The target was the SCP2 domain-containing protein from Hortaea werneckii.

Target sequence: MSLKEDAWPSSAGFDLIADALKDDAQKQDAIKKGGNIFAFTLKNDQGKEESWHIDLKETGTVGKGLAPQGKKPGVTLVLSDVEFAKLISGKANAQNMFMQGKLKIKGNMMAATKLGPILEKAQSKAKL

Starting minibinder sequence: SNNSLIDFLSMFAEPDEYLEKYFDPNDKEGLKKFYKGFIKSFDLSESQTEEFRKIFKLFLSGKMSFDEFLKEFKKFFKKLNQ

All structures and binding outcomes described here were computational predictions, and none was measured.

## Trial 1: positions 6 and 81

The binder received tyrosine in place of Ile6 and methionine in place of Asn81. Ile6, in helix 1, had grazed target Gly116 and Glu120, while Asn81, in helix 5, had rested against target Met109 and hydrogen-bonded to its backbone.

The calculation strongly disfavored the pair, and the starting design was kept. No reliable binding arrangement emerged. Methionine's side chain cannot donate the hydrogen bond that asparagine's can, but the bulky tyrosine may also have been responsible.

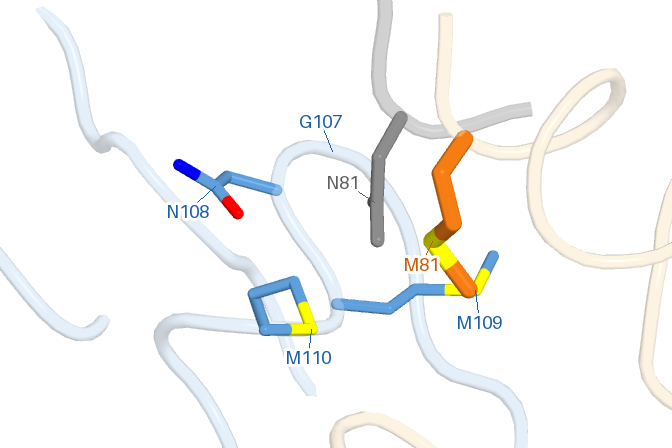
Methionine (orange, the new side chain) in place of Asn81 (gray, the old), with target Gly107 through Met110 (blue). Dashes in these pictures mark polar contacts in a single prediction; the description keeps to bonds found in a majority of the models.

## Trial 2: position 42

Leucine was put in place of Phe42, a loop residue whose ring had lain against target Phe98, Ile105 and Met109.

This swap was favored and gave the best design so far. Leu42 kept the contacts with Phe98 and Met109. Elsewhere, binder Phe12 gained target Phe98 and Ile6 settled against target Gly116 and Glu120, although some other contacts lapsed. A smaller hydrophobic side chain may have let helix 1 seat better.

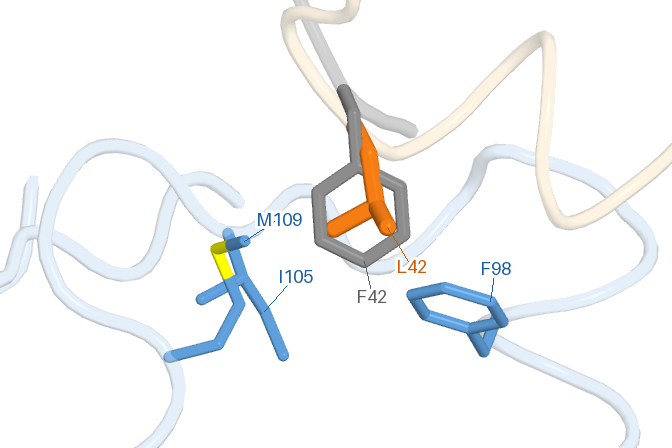
Leucine in place of Phe42, with target Phe98, Ile105 and Met109.

## Trial 3: positions 5, 23 and 43

This trial put glutamate in place of Leu5, tyrosine in place of Phe23 and glutamate in place of Asp43. Leu5, in helix 1, had nestled among target Leu87, Ala94 and Leu119. The loop residues Phe23 and Asp43 had touched target Gln95 and Lys106, respectively.

The combination was disfavored and set aside. Glu43 formed a salt bridge with Lys106, but Glu5 made no lasting contact and the binder shifted. The cost of bringing a charge to a hydrophobic patch probably outweighed the new bridge.

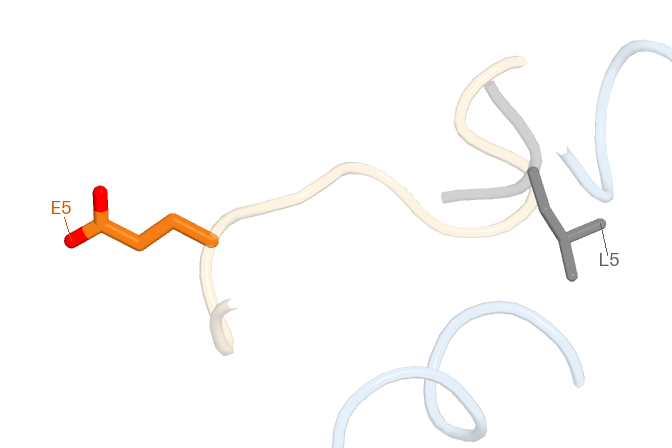
Glutamate in place of Leu5, with the old binder overlaid on the new pose.

## Trial 4: positions 12, 33 and 37

The swaps were isoleucine in place of Phe12, valine in place of Lys33 and isoleucine in place of Gly37. From helix 1, Phe12 had pressed against target Phe98, Ile105 and Met109. In helix 3, Lys33 had brushed target Met99, and Gly37 both Phe98 and Met99.

Strongly disfavored by the calculation, the variant was dropped. It could not be placed on the target with confidence. Losing the aromatic ring may have left a gap, or the branched side chains may have strained or crowded helix 3.

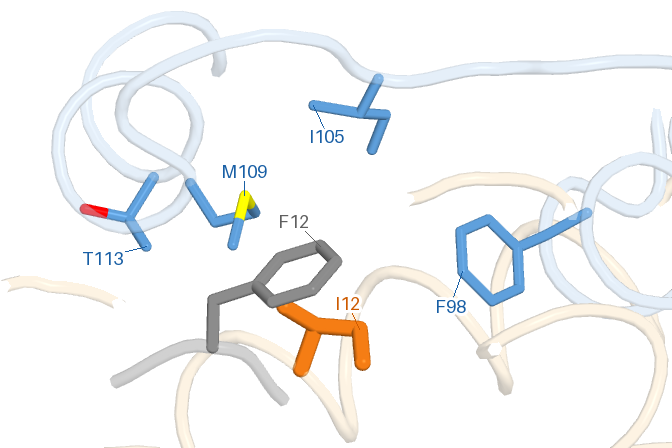
Isoleucine in place of Phe12, overlaid on the earlier pose, with target Phe98, Ile105 and Met109.

## Trial 5: positions 2, 12 and 43

Aspartate went in place of Asn2, tyrosine in place of Phe12 and tryptophan in place of Asp43. Asn2 had skimmed target Gly90, Phe12 had covered target Phe98, Ile105 and Met109, and Asp43 had met target Lys106.

The calculation strongly disfavored this set, which was discarded without yielding a dependable complex. Burying tyrosine's hydroxyl among nonpolar groups could have been costly, although that swap was not tested alone.

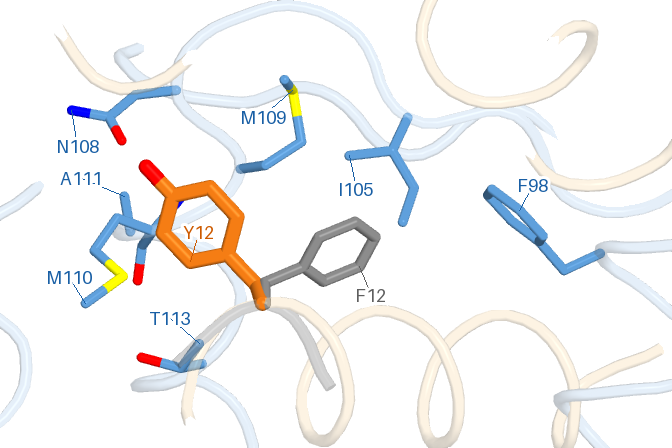
Tyrosine in place of Phe12, overlaid on the earlier pose, with target Phe98, Ile105 and Met109.

## Trial 6: positions 1, 6 and 39

The binder took aspartate in place of Ser1, proline in place of Ile6 and leucine in place of Ile39. Only Ile6 had steadily touched the target, at Gly116 and Glu120.

The calculation showed no clear preference, so the best design so far stood. Pro6 retained Gly116 but lost Glu120. Proline is often tolerated in a helix's first turn, which may explain its small effect.

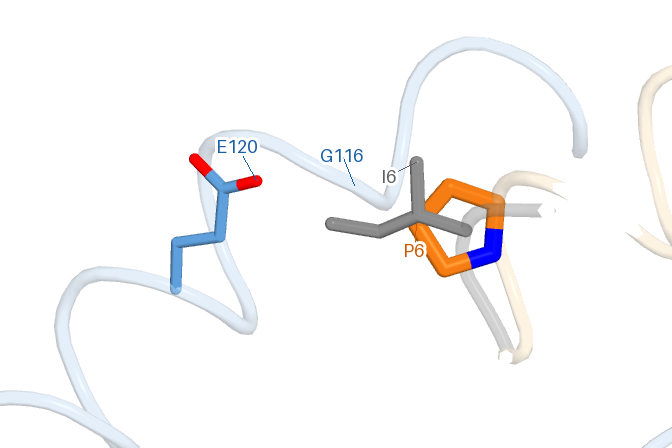
Proline in place of Ile6, with target Gly116 and Glu120.

## Trial 7: positions 12 and 18

Valine in place of Phe12 was paired with glutamine in place of Tyr18. Phe12 had contacted target Phe98, Ile105 and Met109, while Tyr18, in helix 2, had leaned on target Gln95 and hydrogen-bonded to it.

The pair was strongly disfavored and was not kept. Its position on the target was uncertain. Both swaps removed aromatic rings, and the smaller replacements probably could not reach the same partners.

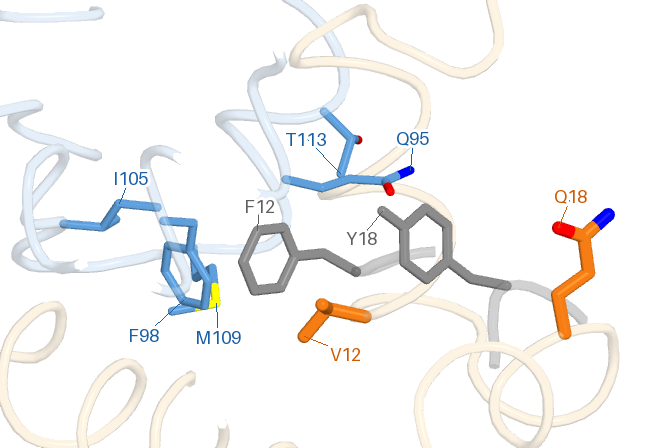
Valine in place of Phe12 and glutamine in place of Tyr18, with target Gln95, Phe98, Ile105 and Met109.

## Trial 8: positions 3, 9 and 18

Next came serine in place of Asn3, valine in place of Leu9 and alanine in place of Tyr18. Asn3 and Tyr18 had hydrogen-bonded to target Gln123 and Gln95, respectively, and Leu9, in helix 1, had touched target Ala112.

The calculation disfavored these swaps by a wide margin, and they were dropped. No trustworthy contacts could be read. Loss of Tyr18, shared with the preceding trial, was a plausible cause, as was valine's poorer fit to a helix.

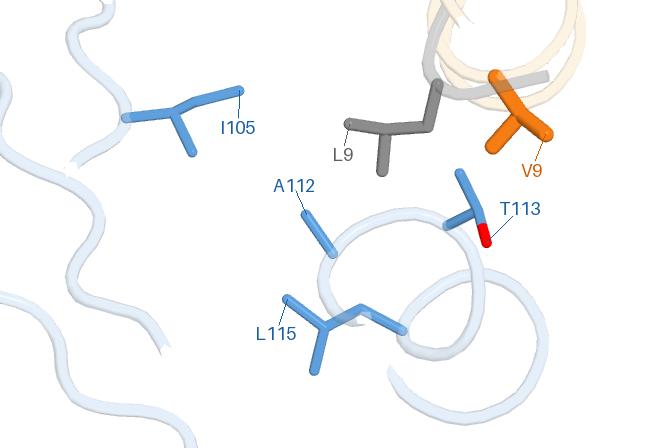
Valine in place of Leu9, with target Ile105, Ala112 and Leu115.

## Trial 9: positions 37 and 42

Isoleucine was put in place of Gly37 and glutamate in place of Leu42. Gly37 had lightly touched target Phe98 and Met99, and Leu42 had sat against target Phe98 and Met109.

This variant was strongly disfavored and discarded, with no well-defined complex predicted. A carboxylate would suit that nonpolar surface poorly, and isoleucine may have lacked room where glycine had been.

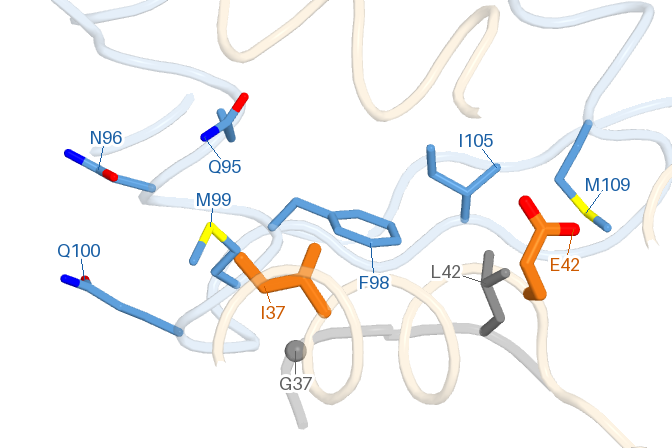
Isoleucine in place of Gly37 and glutamate in place of Leu42, overlaid on the earlier pose, with target Phe98, Met99 and Met109.

## Trial 10: position 4

Phenylalanine went in place of Ser4. This residue of the amino-terminal loop had touched target Asn93 and hydrogen-bonded to the backbone of target Ala92 and Ala94.

On its own, the swap was strongly disfavored, and serine stayed. The binder no longer had a convincing placement, probably because a large ring could not fit so close to the target's backbone.

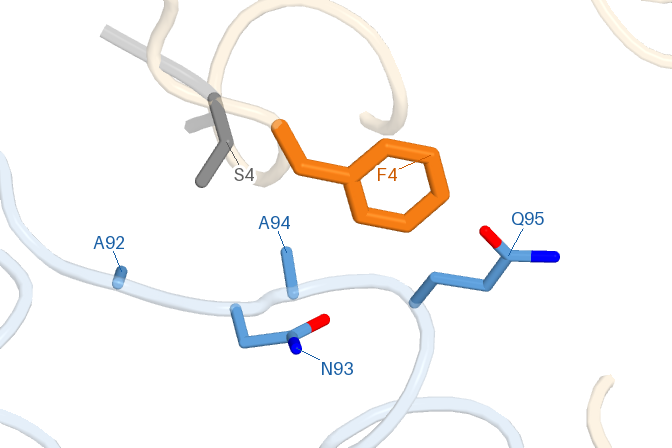
Phenylalanine in place of Ser4, with target Ala92 through Gln95.

## Trial 11: position 81

Tryptophan was tried in place of Asn81, which in the best design so far touched target Met110 and hydrogen-bonded to its backbone.

The calculation disfavored it, and asparagine was retained. Trp81 spread across target Asn108, Met109 and Met110 but lost the hydrogen bond. Broader contact apparently did not repay the loss of that polar interaction.

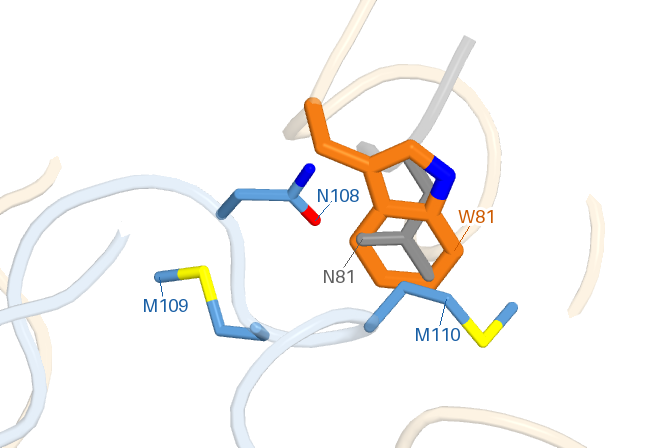
Tryptophan in place of Asn81, with target Asn108, Met109 and Met110.

## Trial 12: position 4

Threonine was put in place of Ser4, the hydrogen-bonding partner of target Ala92 and Ala94.

The swap was neither favored nor disfavored and was not adopted. Thr4 only grazed those residues, but binder Asn3 gained a backbone hydrogen bond with target Ala94 and contact with Gln95. Set beside the phenylalanine result, this suggested that small size mattered more than serine's particular bonds.

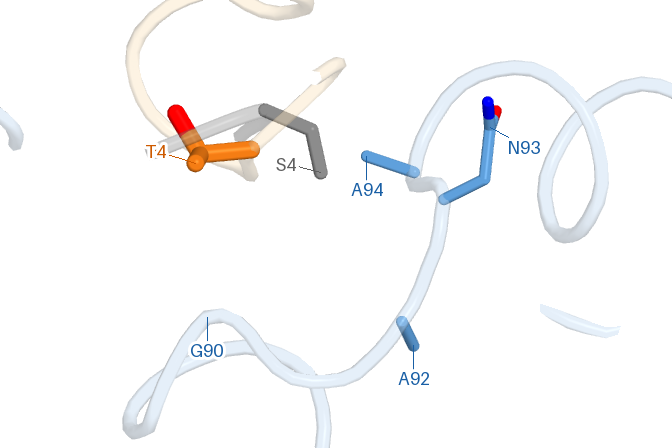
Threonine in place of Ser4, with target Ala92, Asn93 and Ala94.

## Trial 13: positions 3 and 36

The swaps were isoleucine in place of Asn3 and phenylalanine in place of Lys36. Asn3 had hydrogen-bonded to target Gln123, whereas Lys36, in helix 3, had no persistent target partner.

The calculation favored the pair, and both were carried forward. Ile3 lay against target Asn93 and Gln95, its backbone hydrogen-bonded to that of Ala94. Binder Asn2 gained target Ala92 as Ser4 lost its bond there, and Leu5 lost target Leu119. Because Phe36 stayed off the target, the reseated loop was the likelier cause, though neither swap was isolated.

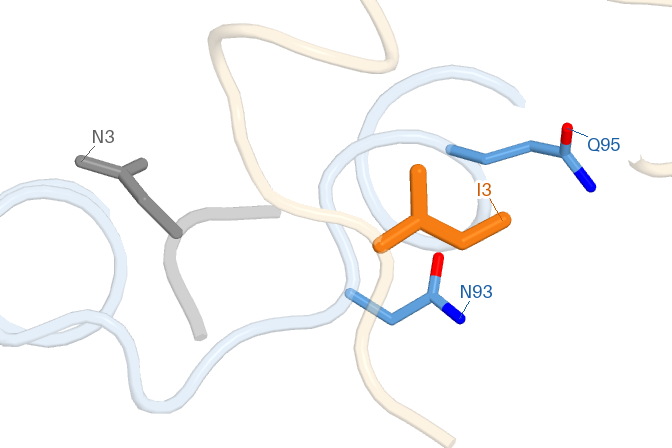
Isoleucine in place of Asn3, with target Asn93 and Gln95 and the old binder overlaid on the new pose.

## Trial 14: positions 38, 41 and 52

The binder received methionine in place of Phe38, glycine in place of Ser41 and valine in place of Phe52. In helix 3, Phe38 and Ser41 had both touched target Phe98. Ser41 had also met target Lys104 and hydrogen-bonded to the backbones of Phe98 and Ile105. Phe52, in helix 4, had made no steady contact.

Strongly favored by the calculation, this became the best design so far. Met38 stayed against Phe98, while Gly41 kept only the backbone bond to Ile105. Binder Lys33 and Phe34 gained target Met99 and Phe98, respectively, although Phe12 lost Phe98. Less bulk may have let helix 3 fit more closely, but the gain could not be assigned to one swap.

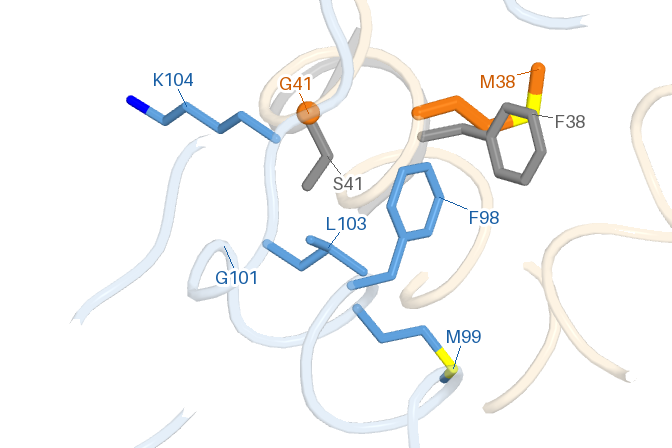
Glycine in place of Ser41 and methionine in place of Phe38, with target Phe98, Met99 and Lys104.

## Trial 15: positions 6, 33 and 34

Alanine went in place of Ile6, methionine in place of Lys33 and leucine in place of Phe34. On the target, Ile6 had contacted Gly116 and Glu120, Lys33 had met Met99, and Phe34 had touched Phe98 and Met99.

The set was favored, and all three swaps were kept. Ala6 retained Gly116, Met33 retained Met99 and Leu34 retained Phe98. Contacts were lost rather than gained, so they did not explain the result. Alanine's preference for helices, or an uncharged neighbor for target Met99, may have helped.

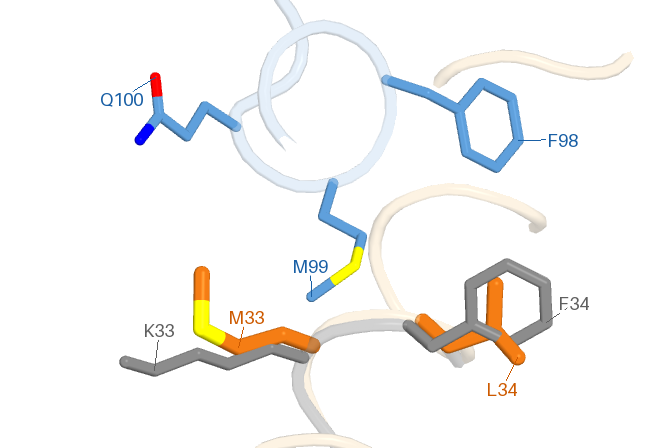
Leucine in place of Phe34 and methionine in place of Lys33, with target Phe98, Met99 and Gln100.

## Trial 16: positions 5, 37 and 42

This trial combined alanine in place of Leu5, proline in place of Gly37 and methionine in place of Leu42. Leu5 had rested on target Leu87 and Ala94, Gly37 had skimmed target Phe98 and Met99, and Leu42 had touched target Phe98 and Met109.

The calculation strongly disfavored the combination, which was dropped. Met42 kept leucine's partners and Pro37 made firmer contact, but Ala5 scarcely reached the target, and binder Ile3 lost its backbone bond. Shortening residue 5 probably loosened the amino-terminal region, and proline may have strained helix 3.

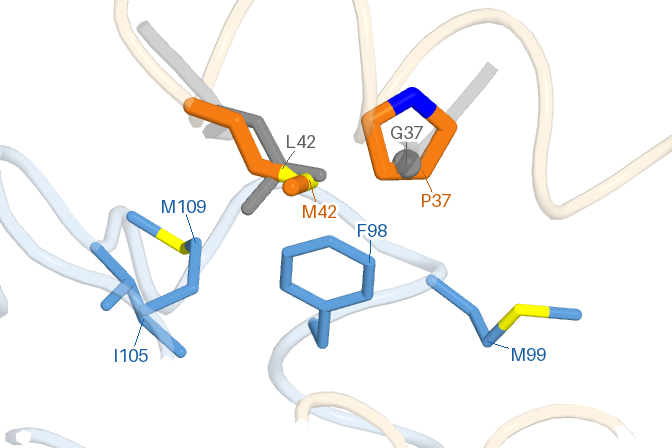
Methionine in place of Leu42 and proline in place of Gly37, with target Phe98, Met99 and Met109.

## Trial 17: position 40

Glutamate was put in place of Lys40, a helix 3 residue in marginal contact with target Lys104.

The calculation was essentially indifferent, and lysine remained. Glu40 also only brushed Lys104, suggesting that the opposite charges were too loosely associated to matter.

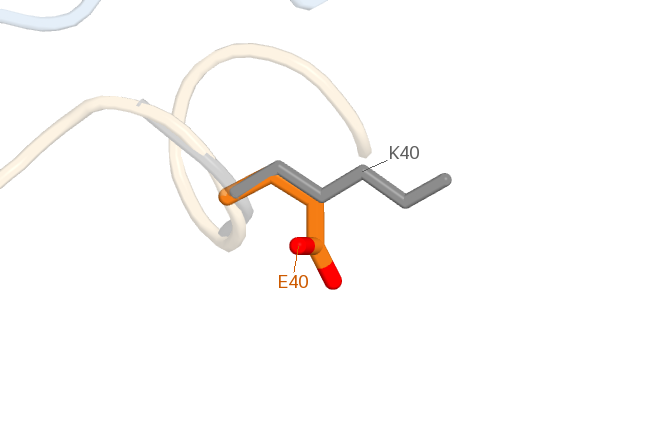
Glutamate in place of Lys40 on the binder.

## Trial 18: positions 3 and 9

Leucine in place of Ile3 accompanied tyrosine in place of Leu9. Ile3 had touched target Asn93 and Gln95 and bonded to the Ala94 backbone, while Leu9 had rested on target Ala112.

The pair was heavily disfavored and set aside. Tyr9 reached target Ile105, Ala112 and Leu115, but Leu3 retained only Gln95, and binder Asn2 lost target Ala92. The loop's lost contacts, or a hydroxyl among nonpolar residues, may have outweighed the added contact.

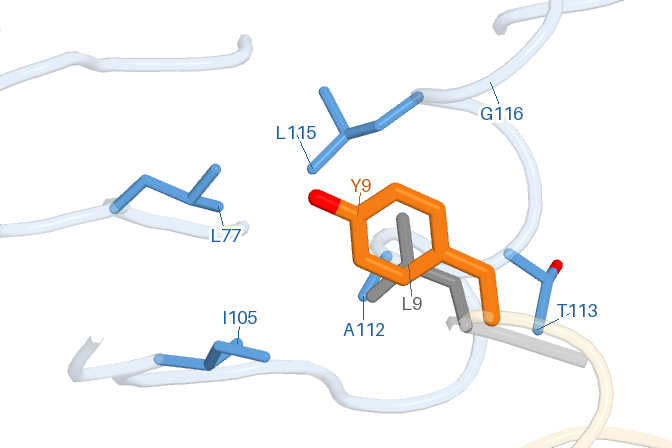
Tyrosine in place of Leu9, with target Ile105, Ala112 and Leu115.

## Trial 19: positions 2 and 42

Tyrosine went in place of both Asn2 and Leu42. Asn2 had touched target Ala92, and Leu42 had lain against target Phe98 and Met109.

The calculation strongly disfavored the variant, and neither swap was kept. Tyr2 merely grazed target Asn93. Tyr42 held leucine's partners, but binder Leu34 lost target Phe98 and Ile3 lost Asn93. Crowding at position 42 would agree with the earlier preference for leucine over phenylalanine, though Tyr2 may have contributed.

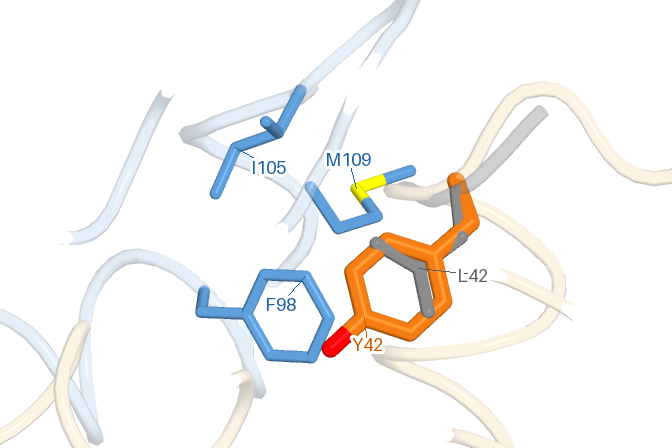
Tyrosine in place of Leu42, with target Phe98, Ile105 and Met109.

## What the predictions favored

The best design overall came from trial 15, and the calculation strongly favored it over the start. It carried the new residues Ile3, Ala6, Met33, Leu34, Phe36, Met38, Gly41, Leu42 and Val52, and its interface was predicted with confidence.

Final sequence: SNISLADFLSMFAEPDEYLEKYFDPNDKEGLKMLYFGMIKGLDLSESQTEEVRKIFKLFLSGKMSFDEFLKEFKKFFKKLNQ

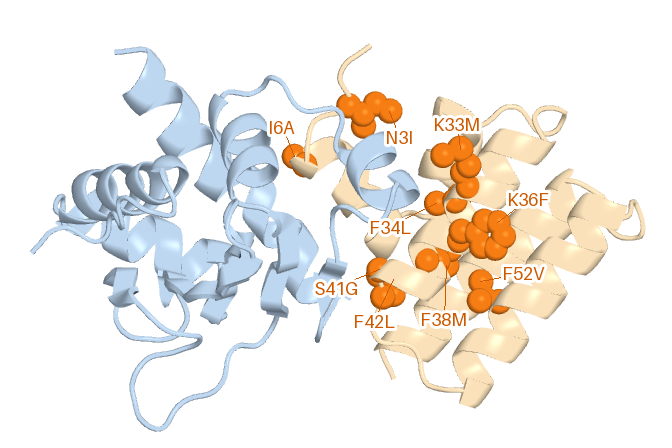
The final complex, with the target pale blue, the binder pale orange and side chains that differ from the start as orange spheres.

The predictions favored a largely hydrophobic binding face with side chains of suitable size. In helix 1, Leu5 covered target Leu87 and Ala94, Phe8 met target Ala94, Gln95 and Phe98, Leu9 met target Ala112, and Phe12 covered target Ile105 and Met109. Around target Phe98 and Met99, the favored designs used methionine at binder positions 33 and 38, leucine at 34 and 42, and glycine at 37 and 41. Of the retained swaps, only Leu42 was tested alone. Hydrogen bonds tied the backbones of binder Ile3 and Gly41 to target Ala94 and Ile105, and binder Tyr18 to target Gln95.

The clearest swaps to avoid, each disfavored on its own, were large rings in place of binder Ser4 or Asn81. Combined swaps argued less directly against charge at binder positions 5 or 42, shortening Leu5, enlarging Gly37, and replacing Leu9, Phe12 or Tyr18. For this target, the predictions favored a snug nonpolar fit and intact backbone pairing over simply adding contact.